The binding site on this AraC-type arabinose-binding/dimerisation domain-containing protein from Actinomycetota mixes aromatic and aliphatic side chains with carboxylates and amides. A binder has to cover the greasy surfaces without leaving their polar neighbours cut off from both water and hydrogen-bond partners.

Target sequence: MGFTNKSTAETQDFGLAVDRSADLDDITVNFVSIRETHSLKDALAGLPNGQCACPHWGYVLAGTLTVDYGDREESYGPGDAFYMTPGHVPTAEAGSEFVQFSPKDQLAATVAAIQAHMQQLQQA

Starting nanobody, numbered sequentially rather than by an antibody scheme: QLQLVESGGGLVQAGGSLRLSCTASGSAYVMGWFRQGPGKEREFVAVINLLAGSTYYVDSVKGRFTISRDNAKNTLYLQMNSLKSEDTAVYYCAAGEPIQGGKQYWGKGTRVTVSS

Predicted starting complex, target first:
Amino acid sequence: MGFTNKSTAETQDFGLAVDRSADLDDITVNFVSIRETHSLKDALAGLPNGQCACPHWGYVLAGTLTVDYGDREESYGPGDAFYMTPGHVPTAEAGSEFVQFSPKDQLAATVAAIQAHMQQLQQA
Amino acid sequence: QLQLVESGGGLVQAGGSLRLSCTASGSAYVMGWFRQGPGKEREFVAVINLLAGSTYYVDSVKGRFTISRDNAKNTLYLQMNSLKSEDTAVYYCAAGEPIQGGKQYWGKGTRVTVSS
Repeated sequence: MGFTNKSTAETQDFGLAVDRSADLDDITVNFVSIRETHSLKDALAGLPNGQCACPHWGYVLAGTLTVDYGDREESYGPGDAFYMTPGHVPTAEAGSEFVQFSPKDQLAATVAAIQAHMQQLQQA
Repeated sequence: QLQLVESGGGLVQAGGSLRLSCTASGSAYVMGWFRQGPGKEREFVAVINLLAGSTYYVDSVKGRFTISRDNAKNTLYLQMNSLKSEDTAVYYCAAGEPIQGGKQYWGKGTRVTVSS
């Protein structure tokens, strides 16, 4: 299939946010609903420079995404198509809705790196 | 597969206190508490990042609830003070990577009832 939608994608309810995902070939699509304003800063803290290296392309349906690149900040609002380049730390406001597209393997590698770093630290 | 077991729920009068506990079978990057009140969607309550030590709380519990952990026991706590009837809910412990592509593991919940 060359398409997916919010109703058929696999749901992960994180409480602060709900992520509905599906793969289209080598691209992961995430439909994201934000319940509570939060930053990914702490989730990314164990990565190089505390930043996500996985690129995202997307579109904001509602609310605001704010992205910290360290040397600059960008904000995306409703109707914006975006390219979230490597080296980002996003914050999303409560009520935000967006869709993002990411290379499947790079997204999975980011999650795996976070898990590996945490397992290494539990030995301390 | 991460196993989470909550305890400490019960019946308490408004204005009272309870401490919830969650014992985890291993470590996760982030651990937190969520709740689901009668007829409501599950909502975030509090989270702690195990690496950075930072905490986040939903506005309705700020100043009343405190999240903490005991690394030696691999146990997460939620100290709930000044309880209100609207705090009545099933409280769930959760752990994992709350990011796109991540997975979250859930306990089965412990019930808190706040009577007036």

All structures and outcomes here were predicted, with no affinity measurements behind them. Each trial made one substitution in the parent sequence, meaning the best binder up to that point.

## Trial 1: Gln104

Changing glutamine 104 to arginine was predicted to diminish binding sharply. Gln104 had rested against target Phe14, whereas the variant could not be placed reliably. The longer, charged side chain may not have fitted there.

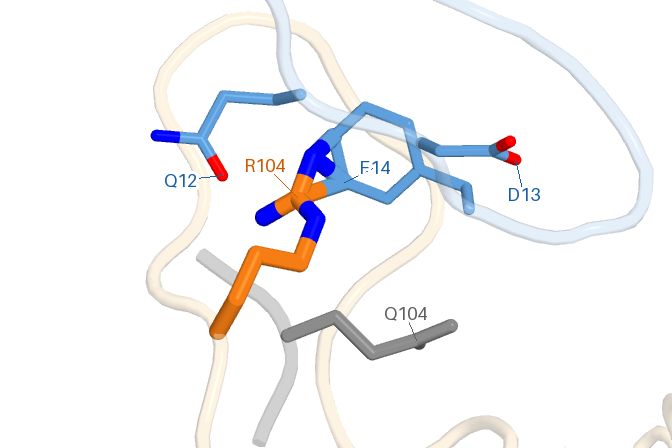
Glutamine 104 to arginine, with the old side chain gray, the new one orange and target Gln12, Asp13 and Phe14 blue. In every panel, a dashed line is a polar contact in that particular model; the text goes by what most predictions agree on, which may be fewer bonds.

## Trial 2: Ser54

Serine 54 to lysine scored above the parent sequence and was carried forward. Neither residue made steady contact with the target. Elsewhere, binder Phe44 gained target Arg35 and binder Tyr56 gained target Leu16, while binder Glu97 lost its hydrogen bond to target Gln115. Any benefit was presumably indirect.

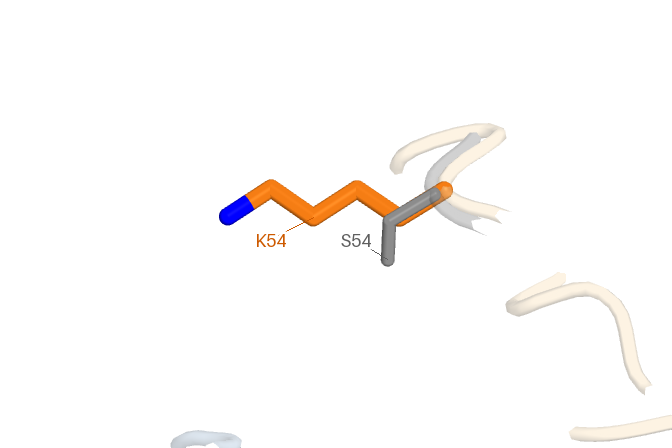
Serine 54 to lysine, with the old binder overlaid on the new pose and no target residue near enough to draw.

## Trial 3: Gly96

Predicted binding was far weaker after changing glycine 96 to valine. The glycine had no persistent target contact, yet the variant lacked a dependable pose. A branched side chain may have crowded or reshaped the binder's third loop, which begins here.

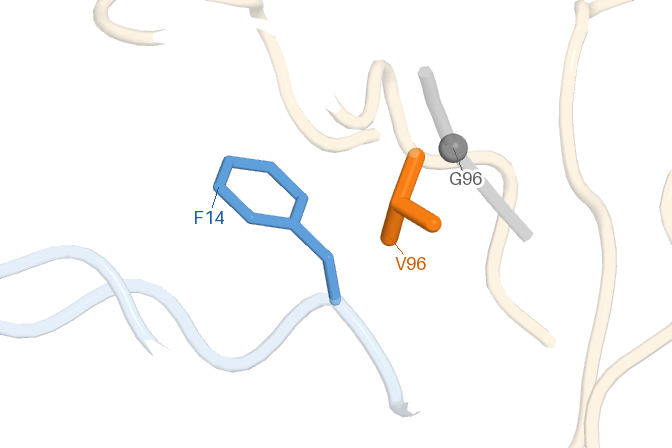
Glycine 96 to valine, beside target Phe14.

## Trial 4: Gln100

Glutamine 100 to proline was predicted to boost binding and entered the parent sequence. Proline gave up target Asp19 but kept Asn30, Val32 and the target's own Gln100. Binder Phe34 and Ile99 gained contact with target Phe14 and Val111 respectively, and the backbone of binder Ser27 hydrogen-bonded to target Gln119. The compact ring may have steadied the loop against the target's strands.

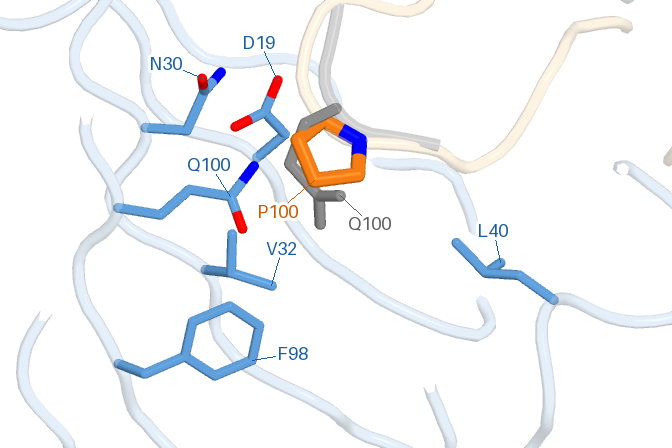
Glutamine 100 to proline, among target Asp19, Asn30, Val32 and Gln100.

## Trial 5: Gly101

Glycine 101 to asparagine scored far below the parent sequence. The glycine backbone had hydrogen-bonded to target Asp19, and no trustworthy placement emerged for the variant. That bond may require a close approach or backbone angles that suit glycine.

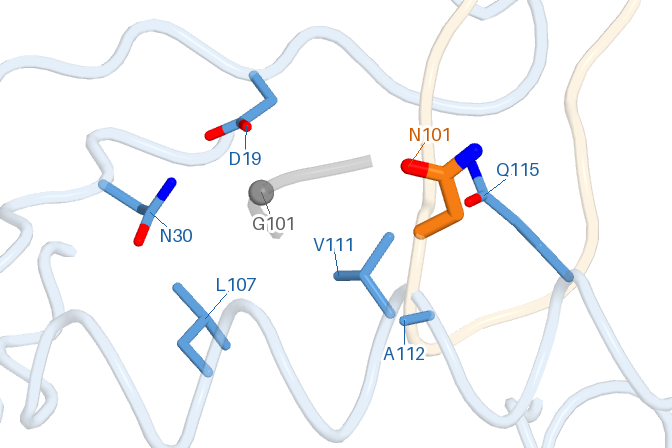
Glycine 101 to asparagine, overlaid on the earlier pose near target Asp19, Asn30, Leu107 and Val111.

## Trial 6: Pro98

Changing proline 98 to phenylalanine made predicted binding much weaker. Both residues lay against target Phe14, but binder Phe44 lost target Arg35 and binder Pro100 lost target Gln100, while hydrogen bonds from binder Ser27 and Tyr29 shifted or formed. The bulky ring probably displaced the surrounding interface.

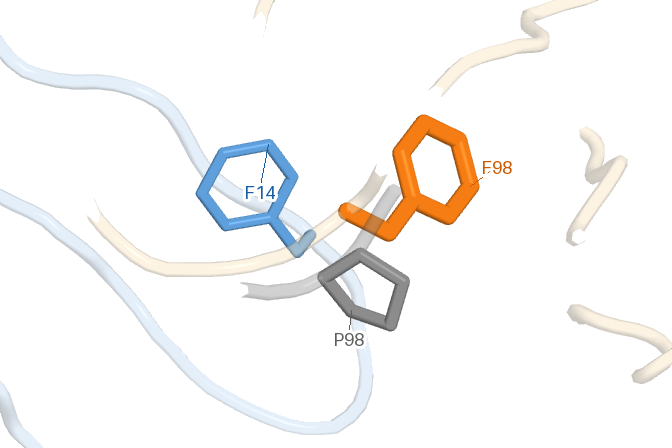
Proline 98 to phenylalanine, next to target Phe14.

## Trial 7: Tyr56

Tyrosine 56 to glutamine was predicted to diminish binding. Glutamine still reached target Leu16 and Glu36, but binder Phe34 and Phe44 lost target Phe14 and Arg35 respectively. A broad aromatic ring may support this face of the binder better than a flexible amide.

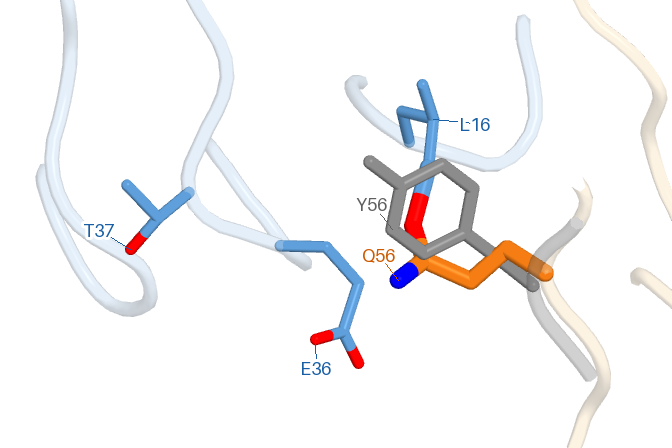
Tyrosine 56 to glutamine, with target Leu16, Glu36 and Thr37.

## Trial 8: Leu50

Leucine 50 to phenylalanine scored about level with the parent sequence and was not kept. Leucine had only grazed target Met118, while phenylalanine settled against both Met118 and Leu121. Covering more of this helix brought no evident advantage.

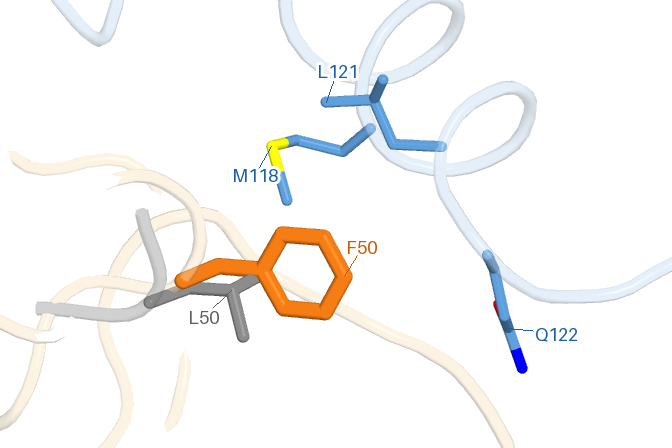
Leucine 50 to phenylalanine, near target Met118, Leu121 and Gln122.

## Trial 9: Pro100

With proline 100 changed to asparagine, predicted binding was far weaker. Asparagine kept target Asn30 and hydrogen-bonded to target Gln100, but lost target Val32. Binder Ser27 also lost its bond to target Gln119. The new polar contact apparently could not replace proline's shape and rigidity.

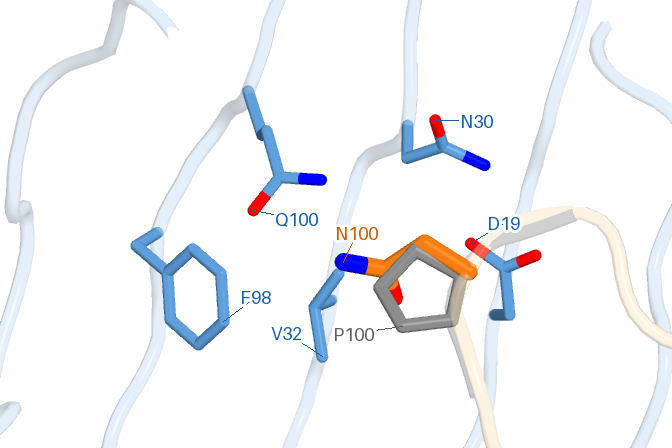
Proline 100 to asparagine, facing target Asn30, Val32 and Gln100.

## Trial 10: Glu97

Glutamate 97 to threonine gave stronger predicted binding and was retained. Glutamate had pressed against target Ile114 and Gln115, whereas threonine only brushed these and Phe14. The bond from binder Ser27 to target Gln119 also disappeared. The contacts did not explain the gain, though removing a charge beside nonpolar residues may have lowered the cost of shedding water.

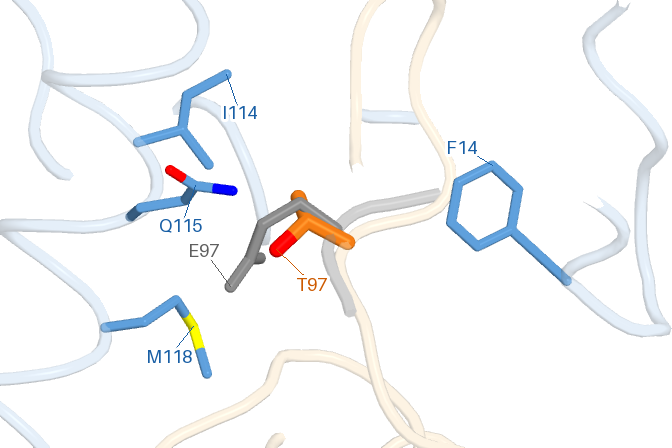
Glutamate 97 to threonine, with target Phe14, Ile114 and Gln115.

## Trial 11: Leu51

Leucine 51 to glutamate left predicted binding essentially unchanged, so leucine stayed. Glutamate lost target Met118 and remained against target Asp42, bringing like charges together. Binder Val47 gained target Gly15, which may have offset the cost.

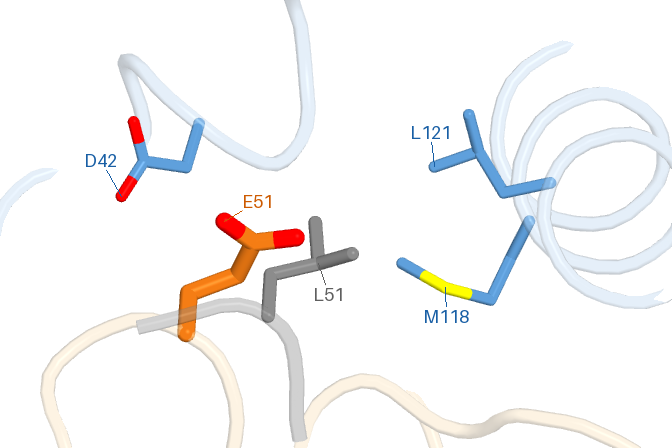
Leucine 51 to glutamate, near target Asp42, Met118 and Leu121.

## Trial 12: Lys103

Lysine 103 to serine scored below the parent sequence. Lysine had skimmed target Glu10, Gln12, Phe14 and Gln115, while serine reached only Gln12 and Phe14. Binder Ile99 lost target Ile114, although binder Phe34 gained target Gly15. Lysine's reach and a loose attraction to Glu10 may have mattered.

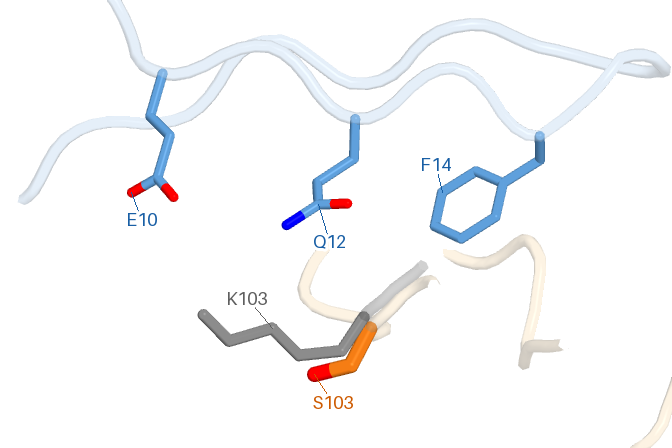
Lysine 103 to serine, beside target Glu10, Gln12 and Phe14.

## Trial 13: Thr97

Threonine 97 to valine made little difference to predicted binding and was not adopted. The similarly shaped valine kept light contact with target Phe14 and Ile114 but not Gln115, suggesting that threonine's hydroxyl was dispensable.

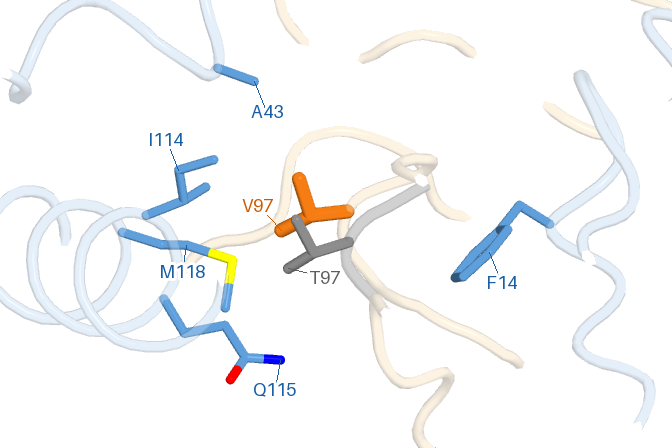
Threonine 97 to valine, among target Phe14, Ile114 and Gln115.

## Trial 14: Pro100

Proline 100 to isoleucine was predicted to diminish binding greatly. On the target, isoleucine kept Asn30, added Val32 and Phe98, and lost Gln100. As glutamine and asparagine had also fared worse than proline, the ring's geometry probably mattered more than hydrophobicity alone.

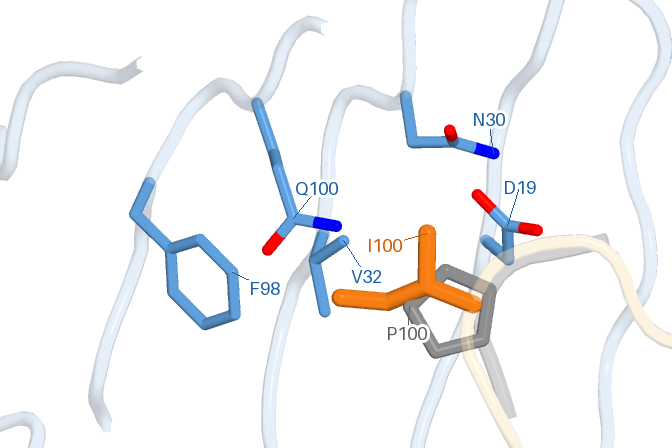
Proline 100 to isoleucine, with target Asn30, Val32, Phe98 and Gln100.

## Trial 15: Gly96

Glycine 96 to proline scored far below the parent sequence. Proline turned a faint contact with target Phe14 into a firm one, but despite other gains, binder Pro98 lost that same residue and binder Leu51 lost target Met118. Together with the valine result, this suggested a need for glycine's small size or flexibility.

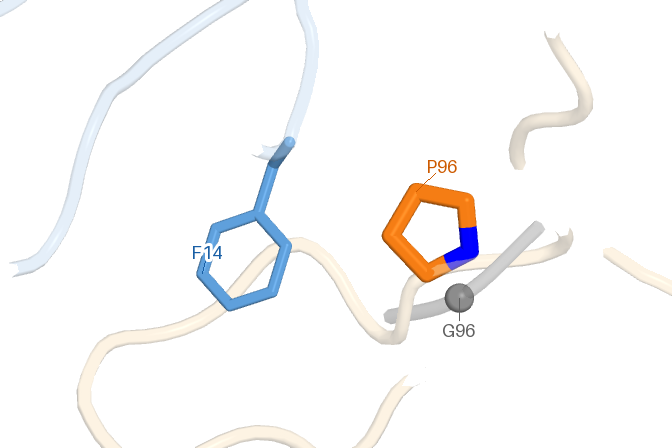
Glycine 96 to proline, next to target Phe14.

## Trial 16: Pro98

Predicted binding held about steady on changing proline 98 to alanine, and proline remained. Alanine still met target Phe14, while contacts shifted elsewhere, with target Met118 losing binder Leu51 and gaining binder Ser27. Given phenylalanine's result, compactness seemed more important here than the proline ring.

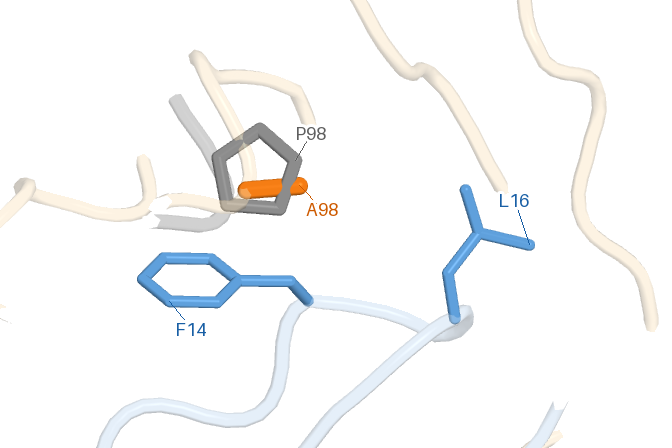
Proline 98 to alanine, near target Phe14 and Leu16.

## Trial 17: Ile99

Isoleucine 99 to valine scored on a par with the parent sequence, which was kept. The shorter side chain held target Leu40 and Ile114 but lost Val111, and binder Ser27 gained target Met118. Valine apparently covered enough of this hydrophobic patch.

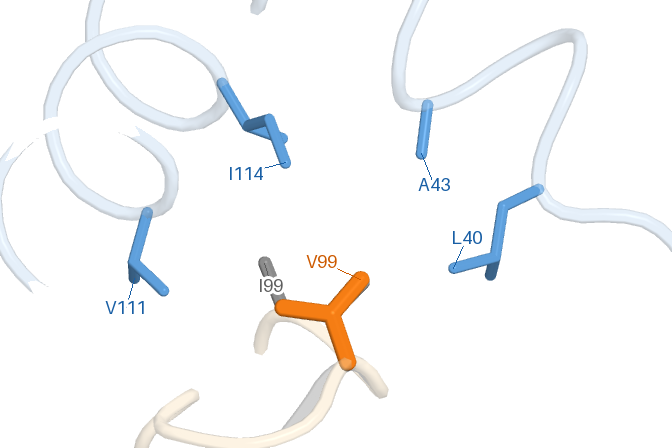
Isoleucine 99 to valine, among target Leu40, Val111 and Ile114.

## The resulting design

The best design combined serine 54 to lysine, glutamate 97 to threonine and glutamine 100 to proline. It scored far above the start, and its interface was predicted with moderate confidence.

Final sequence: QLQLVESGGGLVQAGGSLRLSCTASGSAYVMGWFRQGPGKEREFVAVINLLAGKTYYVDSVKGRFTISRDNAKNTLYLQMNSLKSEDTAVYYCAAGTPIPGGKQYWGKGTRVTVSS

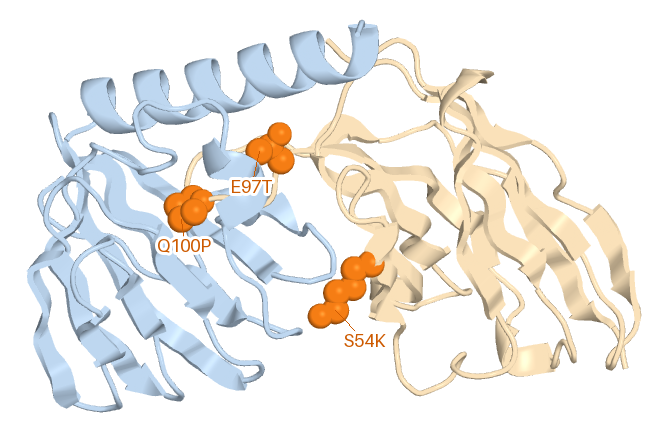
The whole final complex, with the target pale blue, the binder pale orange and side chains that differ from the start as orange spheres.

## What this target wants

The predictions favored an interface carried by the binder's third loop. They preferred a compact residue at 98 against target Phe14, isoleucine or valine at 99 against target Leu40 and Ile114, and proline at 100 against the target's strands. Glycine was favored at 96 and at 101, whose backbone bonded to target Asp19. So was glutamine at 104, which in the final model lay against target Phe14 and hydrogen-bonded to target Gln12 and Asp13.

Around this core, the models favored a small uncharged residue at binder position 97, tyrosine at 56 and lysines at 54 and 103, while 50 and 51 tolerated the substitutions tried. They argued against adding bulk at 96, 98 or 101, placing arginine at 104, or trading the proline at 100 for an extra hydrogen bond or more hydrophobic contact.